Designing a minibinder for the toxin CcdB

This site on the toxin CcdB from Caulobacteraceae mixes oily side chains with charged ones and exposed backbone. A binder has to cover the greasy patches without stranding polar groups away from water.

The target sequence is MIRQYDVFNNPGASTRAKVPYVVVLQSHLFEALPTVVIAPLMRLEQSARASKVLVEVEFAGEGLVVNAAFLSHIEHRELGRSRGSLAAYEDDIRRAIDRLFTGF

The starting binder, with three helices and 67 residues, is SGDEPLPMTEEGLQLAGKVAAELLRSPKYPGLFDKFYAGDPSSEEEFKELWKDVRAEVWKRLKERAQ

Computed backbone of the complex, before any changes:
């Protein structure tokens, strides 16, 4: 069962070094082919965090950044096992999405 | 239109995810992920432009669905 804010290994092998994980923002279970909306958890240098759409998190003992500006939409079957949850960061993540949706 | 806030709904978020991925693969924003990852200062303005395009296109699709 995939829940909102569940974290998975990045299914994209070519980006996995920079983006070790993805976080589910929304699951669309009632489509003919179930899909999810995801955002990347990125490894960033300390100097790269000027954006209001970035959410700094700690996950699996590592400091990472959720970048809501890089939303994507993929099939549910591309995800493996849940590695944990970012539900504790829900308010921060929702505020970042709201900034994108409102234009500031 | 493109200046209006997107709705924080399931459909709004789903379309935003689809459109953002499409635009990031397009030739309009070449290398934006890599520029952002490297800390290139131009990437912030490109992110703002990307999301103006995302909002405009999502509104276009929402209006088409309502027709």
């Amino acid at each position: 069962m995939i829940r909102q804010y569940d974290v998975f290994n990045n299914p994209g092998a070519s980006t996995r070094a920079k983006v070790p994980y993805v976080v589910v923002l929304q699951s669309h279970l009632f489509e003919a082919l179930p899909t999810v909306v995801i955002a990347p958890l990125m490894r960033l240098e300390q100097s790269a965090r000027a954006s209001k759409v970035l959410v700094e998190v700690e996950f699996a003992g590592e400091g990472l950044v959720v970048n809501a500006a890089f939303l994507s939409h993929i099939e549910h079957r591309e995800l493996g096992r849940s590695r944990g949850s970012l539900a504790a960061y829900e308010d921060d993540i929702r505020r970042a999405i709201d900034r994108l949706f409102t234009g500031f | 239109s493109g200046d209006e806030p997107l709705p924080m709904t399931e459909e709004g978020l789903q379309l935003a995810g689809k459109v953002a991925a499409e635009l990031l693969r397009s030739p309009k924003y070449p290398g934006l992920f890599d520029k952002f990852y490297a800390g290139d200062p131009s990437s912030e303005e490109e992110f703002k432009e990307l999301w103006k395009d995302v909002r405009a296109e999502v509104w276009k699709r929402l209006k088409e669905r309502a027709q």

Every structure and binding effect here is computed by a predictive model, not measured. Each round makes one or two swaps in the reference, meaning the best design so far. Residues belong to the binder unless marked as the target's.

1. Does K18→E leave binding increased, decreased or unchanged? Greatly decreased, the model predicts. K18 in helix 1 rests against target H73, and with glutamate there the binder has no reliable placement. Reversing the charge may be responsible, but the contacts do not show how.

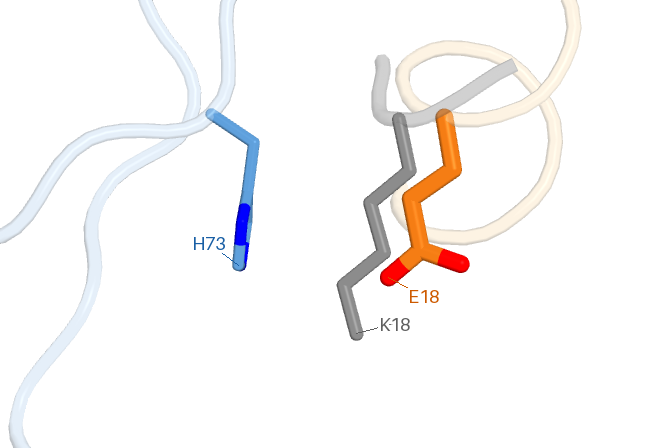
K18→E beside target H73, with the old side chain gray, the new one orange and the target blue. These views use one predicted model apiece and draw its polar contacts as dashes; the discussion ignores those that don't recur across predictions.

2. What happens to binding with F36→N and Y37→G? It likely falls sharply. These helix 2 rings cover target residues including M42, L44 and F70, and Y37 hydrogen-bonds to the backbone of target R43. The variant cannot be placed confidently, probably because so much packing surface disappears, though neither swap is isolated.

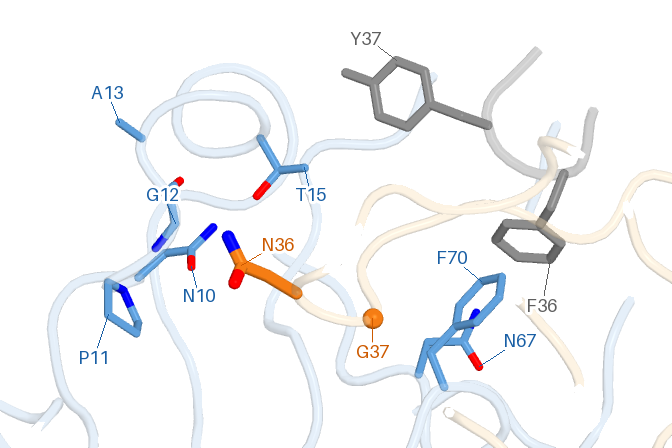
F36→N and Y37→G, laid onto the earlier pose, with target T15, N67 and F70.

3. What does Q14→R do to affinity? It lowers predicted affinity greatly. Q14 in helix 1 touches target H28 and hydrogen-bonds to target E31, whereas arginine lies against target L33. E10 also loses its backbone hydrogen bond to target Q26, suggesting that the longer side chain disturbs this polar patch.

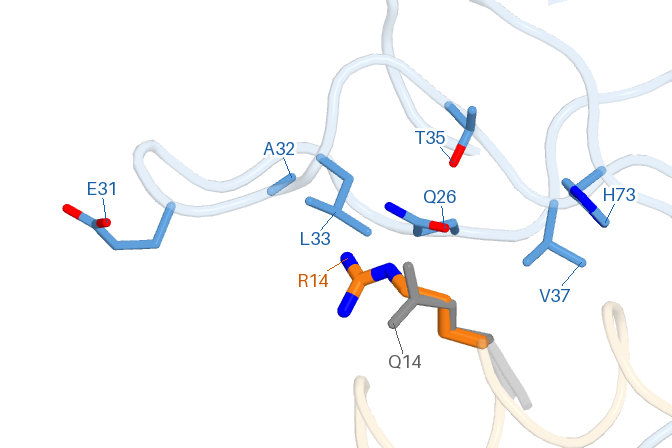
Q14→R with target Q26, E31 and L33.

4. Does L50→Y hurt binding? No, it is predicted to help, and this variant becomes the reference. Both side chains, in helix 3, only graze target A69, and some packing is lost elsewhere, including F36 against target L44. The contacts do not explain the gain.

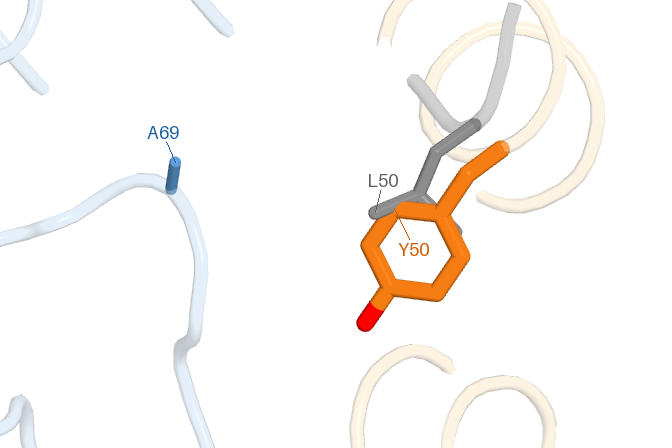
L50→Y beside target A69.

5. With G17→F and R55→H, is binding stronger, weaker or the same? Much weaker in the prediction, with no dependable pose. G17 in helix 1 sits close to target V37, L71, S72 and H73, where a ring may not fit. R55 in helix 3 touches target F101 and hydrogen-bonds to the backbone of target L100, which histidine may not reach. Either swap could be responsible.

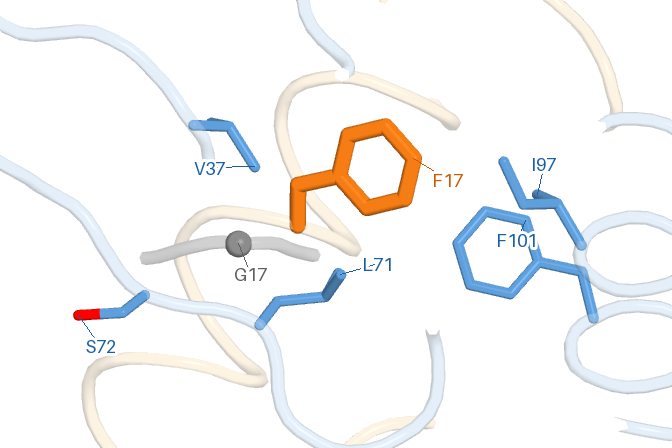
G17→F with target V37, L71, S72 and F101.

6. How does binding respond to F36→M and F47→R? It likely goes down. Methionine keeps the contact from position 36 to target F70, but arginine in helix 3 gives up F47's packing against target A69 and F104. A charge plausibly suits that oily patch poorly, although the methionine may contribute too.

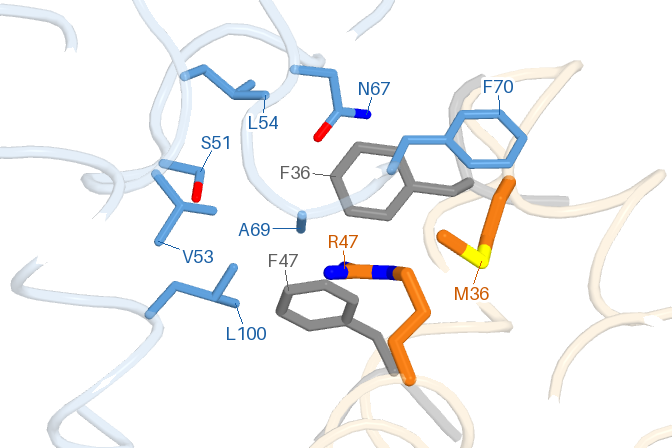
F36→M and F47→R with target L54, A69 and F70.

7. What do K18→E and F47→I do to affinity? They raise predicted affinity greatly, and both join L50→Y in the reference. E18 still rests on target H73, while I47 meets target F70 in place of A69 and keeps target F104. K48 and W51 now reach target F104 too, though Q14 loses its hold on target H28 and E31. Isoleucine may let helix 3 settle better, but it is not tested alone. Since K18→E scores poorly in round 1, its effect may depend on the surrounding sequence.

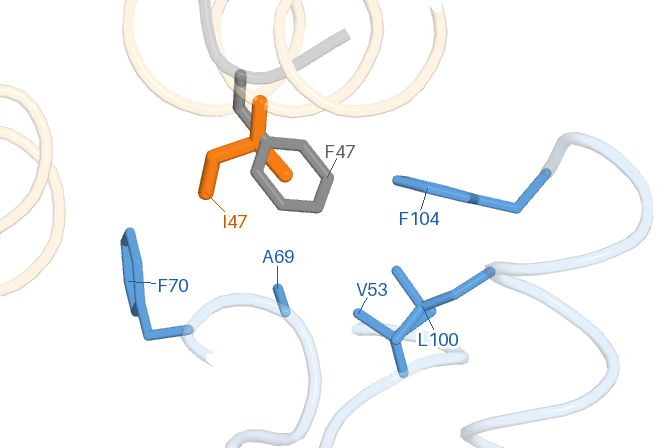
F47→I with target A69, F70 and F104.

8. Do L23→I and Y37→K hurt binding? Yes, severely, by the model's estimate, and no convincing pose emerges. L23 in helix 1 has no lasting target contact, whereas Y37 lies against target K18, M42 and R43. That makes the tyrosine the likelier cause, though this pair cannot prove it.

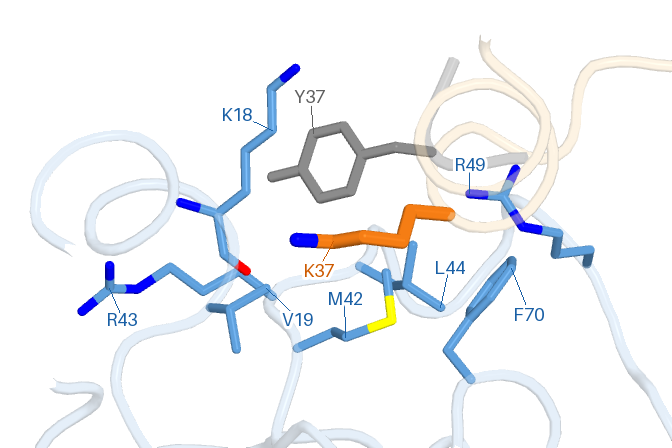
Y37→K, laid onto the earlier pose, with target K18, M42 and R43.

9. Does Y37→K alone increase binding, decrease it or leave it unchanged? It decreases predicted binding greatly, so this swap needs no help from L23→I to do harm. Lysine loses the ring's packing and the hydrogen bond to the backbone of target R43, and the binder shifts. Repulsion from target K18 and R43 may add to the cost of removing the ring.

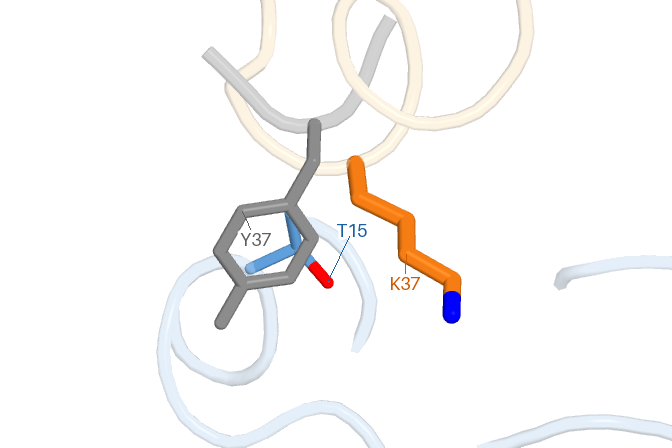
Y37→K with target T15, the old binder laid onto the new pose.

10. What happens to binding in the K52→R variant? It likely stays put. Neither side chain at this helix 3 position steadily touches the target, and the positive charge is preserved. The reference keeps K52.

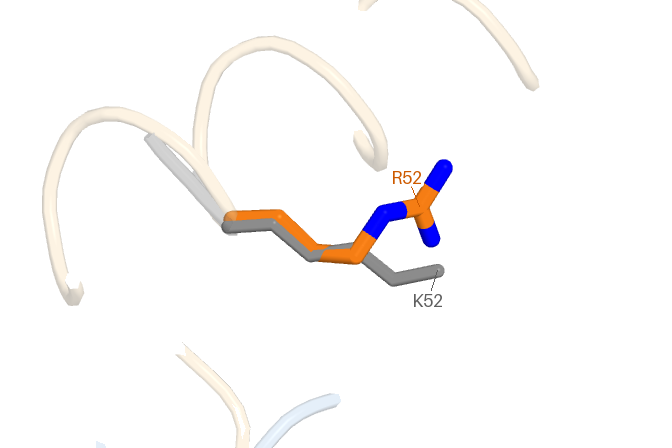
K52→R, with no target residue near enough to draw.

11. What does G17→N do to affinity? It lowers modelled affinity steeply, leaving the binder's placement uncertain. Glycine skims target V37 and the target stretch from L71 to H73. Even a modest side chain may wedge helix 1 away from that surface.

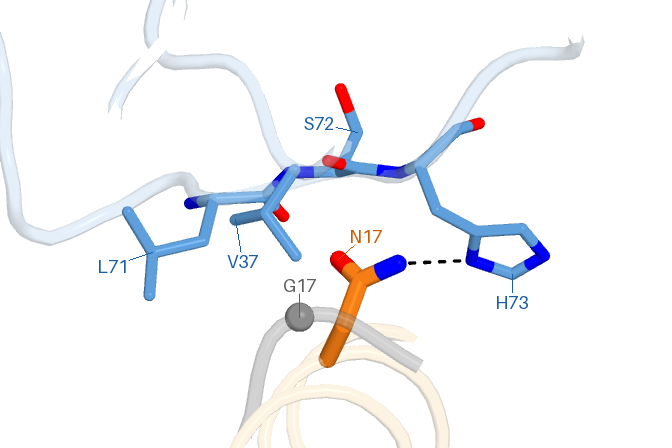
G17→N with target V37, L71, S72 and H73.

12. Does L24→I hurt binding? No, predicted binding is essentially unchanged. Both isomers reach from helix 1 to target F70, which seems to accept either oily shape, although Y37 stops packing against target R43. L24 stays.

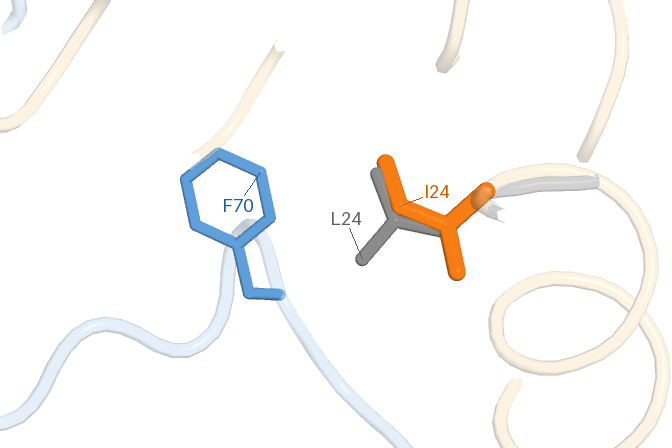
L24→I beside target F70.

13. Do L6→F and L32→I make binding stronger, weaker or no different? Far weaker, the model predicts. Loop position 6 keeps its packing and backbone hydrogen bond with target F101, and position 32 in helix 2 still touches target F70. Elsewhere, E10 loses packing against target Q26 and H28, as does Y37 against target R43. The local contacts explain little, and neither swap can be singled out.

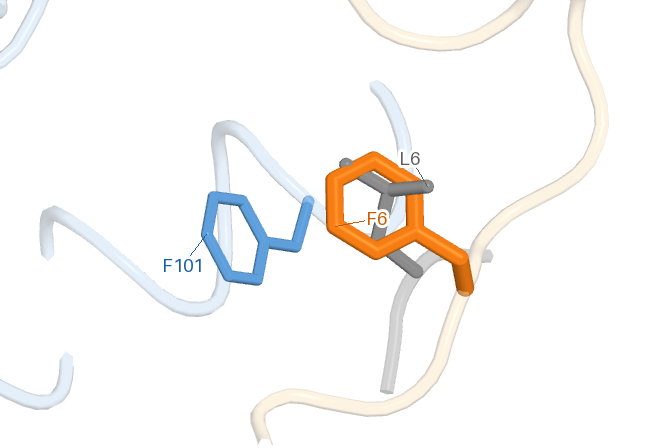
L6→F beside target F101.

14. What becomes of binding with G17→Q? It likely drops a long way. Glycine's close approach to target V37 and S72 gives way to a complex the model cannot settle on. Glutamine is more flexible than asparagine yet meets the same fate, which points to a lack of room.

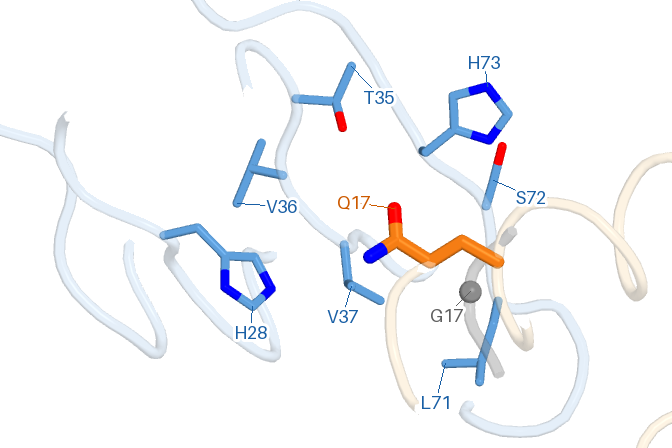
G17→Q with target H28, V37, S72 and H73.

15. How does A38→V affect affinity? It leaves computed affinity about the same. Despite following Y37 in helix 2, neither alanine nor valine makes a lasting target contact, so the added bulk apparently has nothing to cover. The swap is not kept.

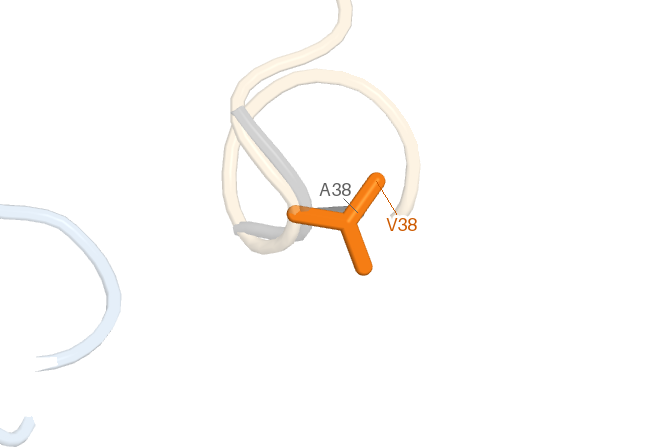
A38→V, with no target residue close enough to show.

16. Do Y37→V and I47→F hurt binding? Yes, they are expected to. Valine keeps target M42 but loses target K18 and R43, including the hydrogen bond. The restored F47 touches target A69, F70 and L100, while positions 47, 48 and 51 all let go of target F104. Either set of losses could explain the decline.

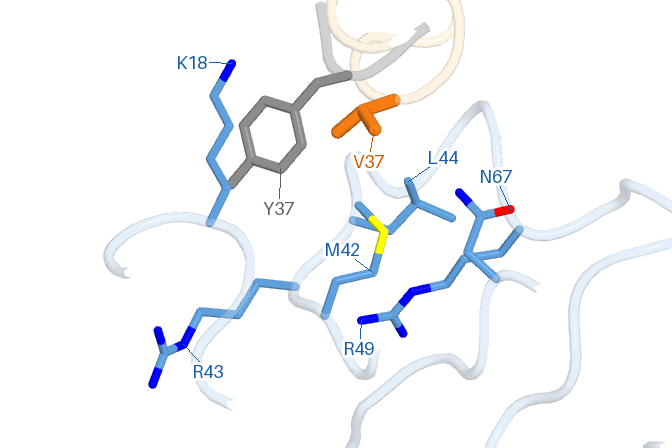
Y37→V with target K18, M42 and R43.

17. Is binding increased, decreased or unchanged by Q14→N and Y37→A? Sharply decreased, in the prediction. Q14 only brushes the target in this reference, and asparagine gains a backbone hydrogen bond with target H73. Alanine keeps target K18 but loses target M42 and R43. This fits the other replacements of Y37, though Q14→N may share the blame.

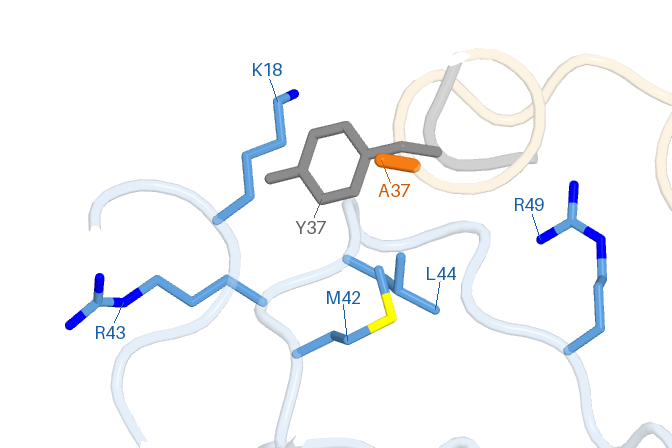
Y37→A with target K18, M42, R43 and L44.

18. What happens to binding with E10→D? It likely holds steady. The shorter acid in helix 1 loses packing against target Q26 and H28 but keeps the backbone hydrogen bond to target Q26, which may matter more. The reference keeps E10.

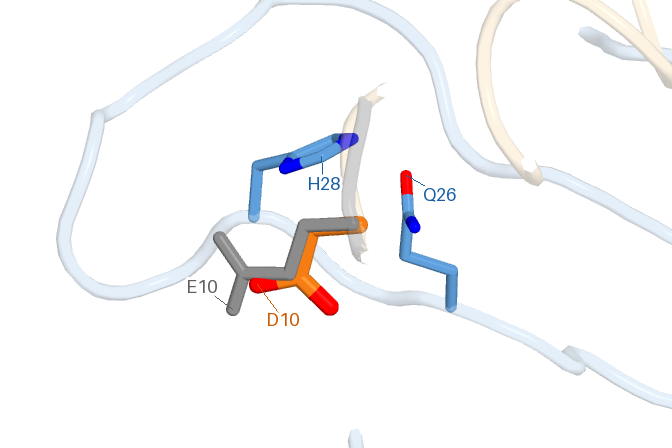
E10→D with target Q26 and H28.

The best design comes from round 7 and carries K18→E, F47→I and L50→Y. Its modelled interface is confident, and its predicted binding is far better than that of the starting binder.

Its sequence is SGDEPLPMTEEGLQLAGEVAAELLRSPKYPGLFDKFYAGDPSSEEEIKEYWKDVRAEVWKRLKERAQ

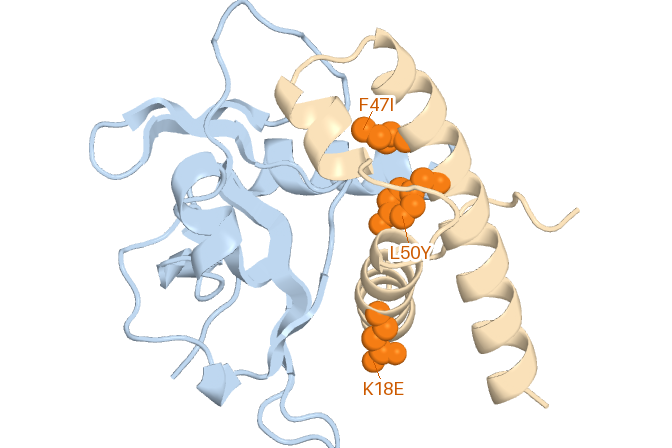
The whole final complex, with the target pale blue, the binder pale orange and the side chains that differ from the start as orange spheres.

The predictions favor a binder that covers the target's oily patches and hydrogen-bonds to the backbone beside them. L6, M8, A16, W51 and R55 surround target F101, while L24, L32, F33, F36 and I47 gather around target F70. L6, W51 and R55 bond to the backbone of target F101, A69 and L100 respectively, and D34 forms a salt bridge with target K18. Many of these roles rest on modelled contacts alone.

The clearest preferences are for glycine at 17, where space appears tight, and tyrosine at 37, which both packs and hydrogen-bonds. The predictions also favor tyrosine at 50, for unclear reasons, and isoleucine at 47 together with glutamate at 18, a combination in which more of helix 3 meets target F104. They argue against adding a side chain at 17, removing the ring at 37, putting arginine at 14 or making K18→E alone in the starting design. Arginine at 47 and the pairing of L6→F with L32→I are also suspect, while the conservative swaps at 10, 24, 38 and 52 make little predicted difference.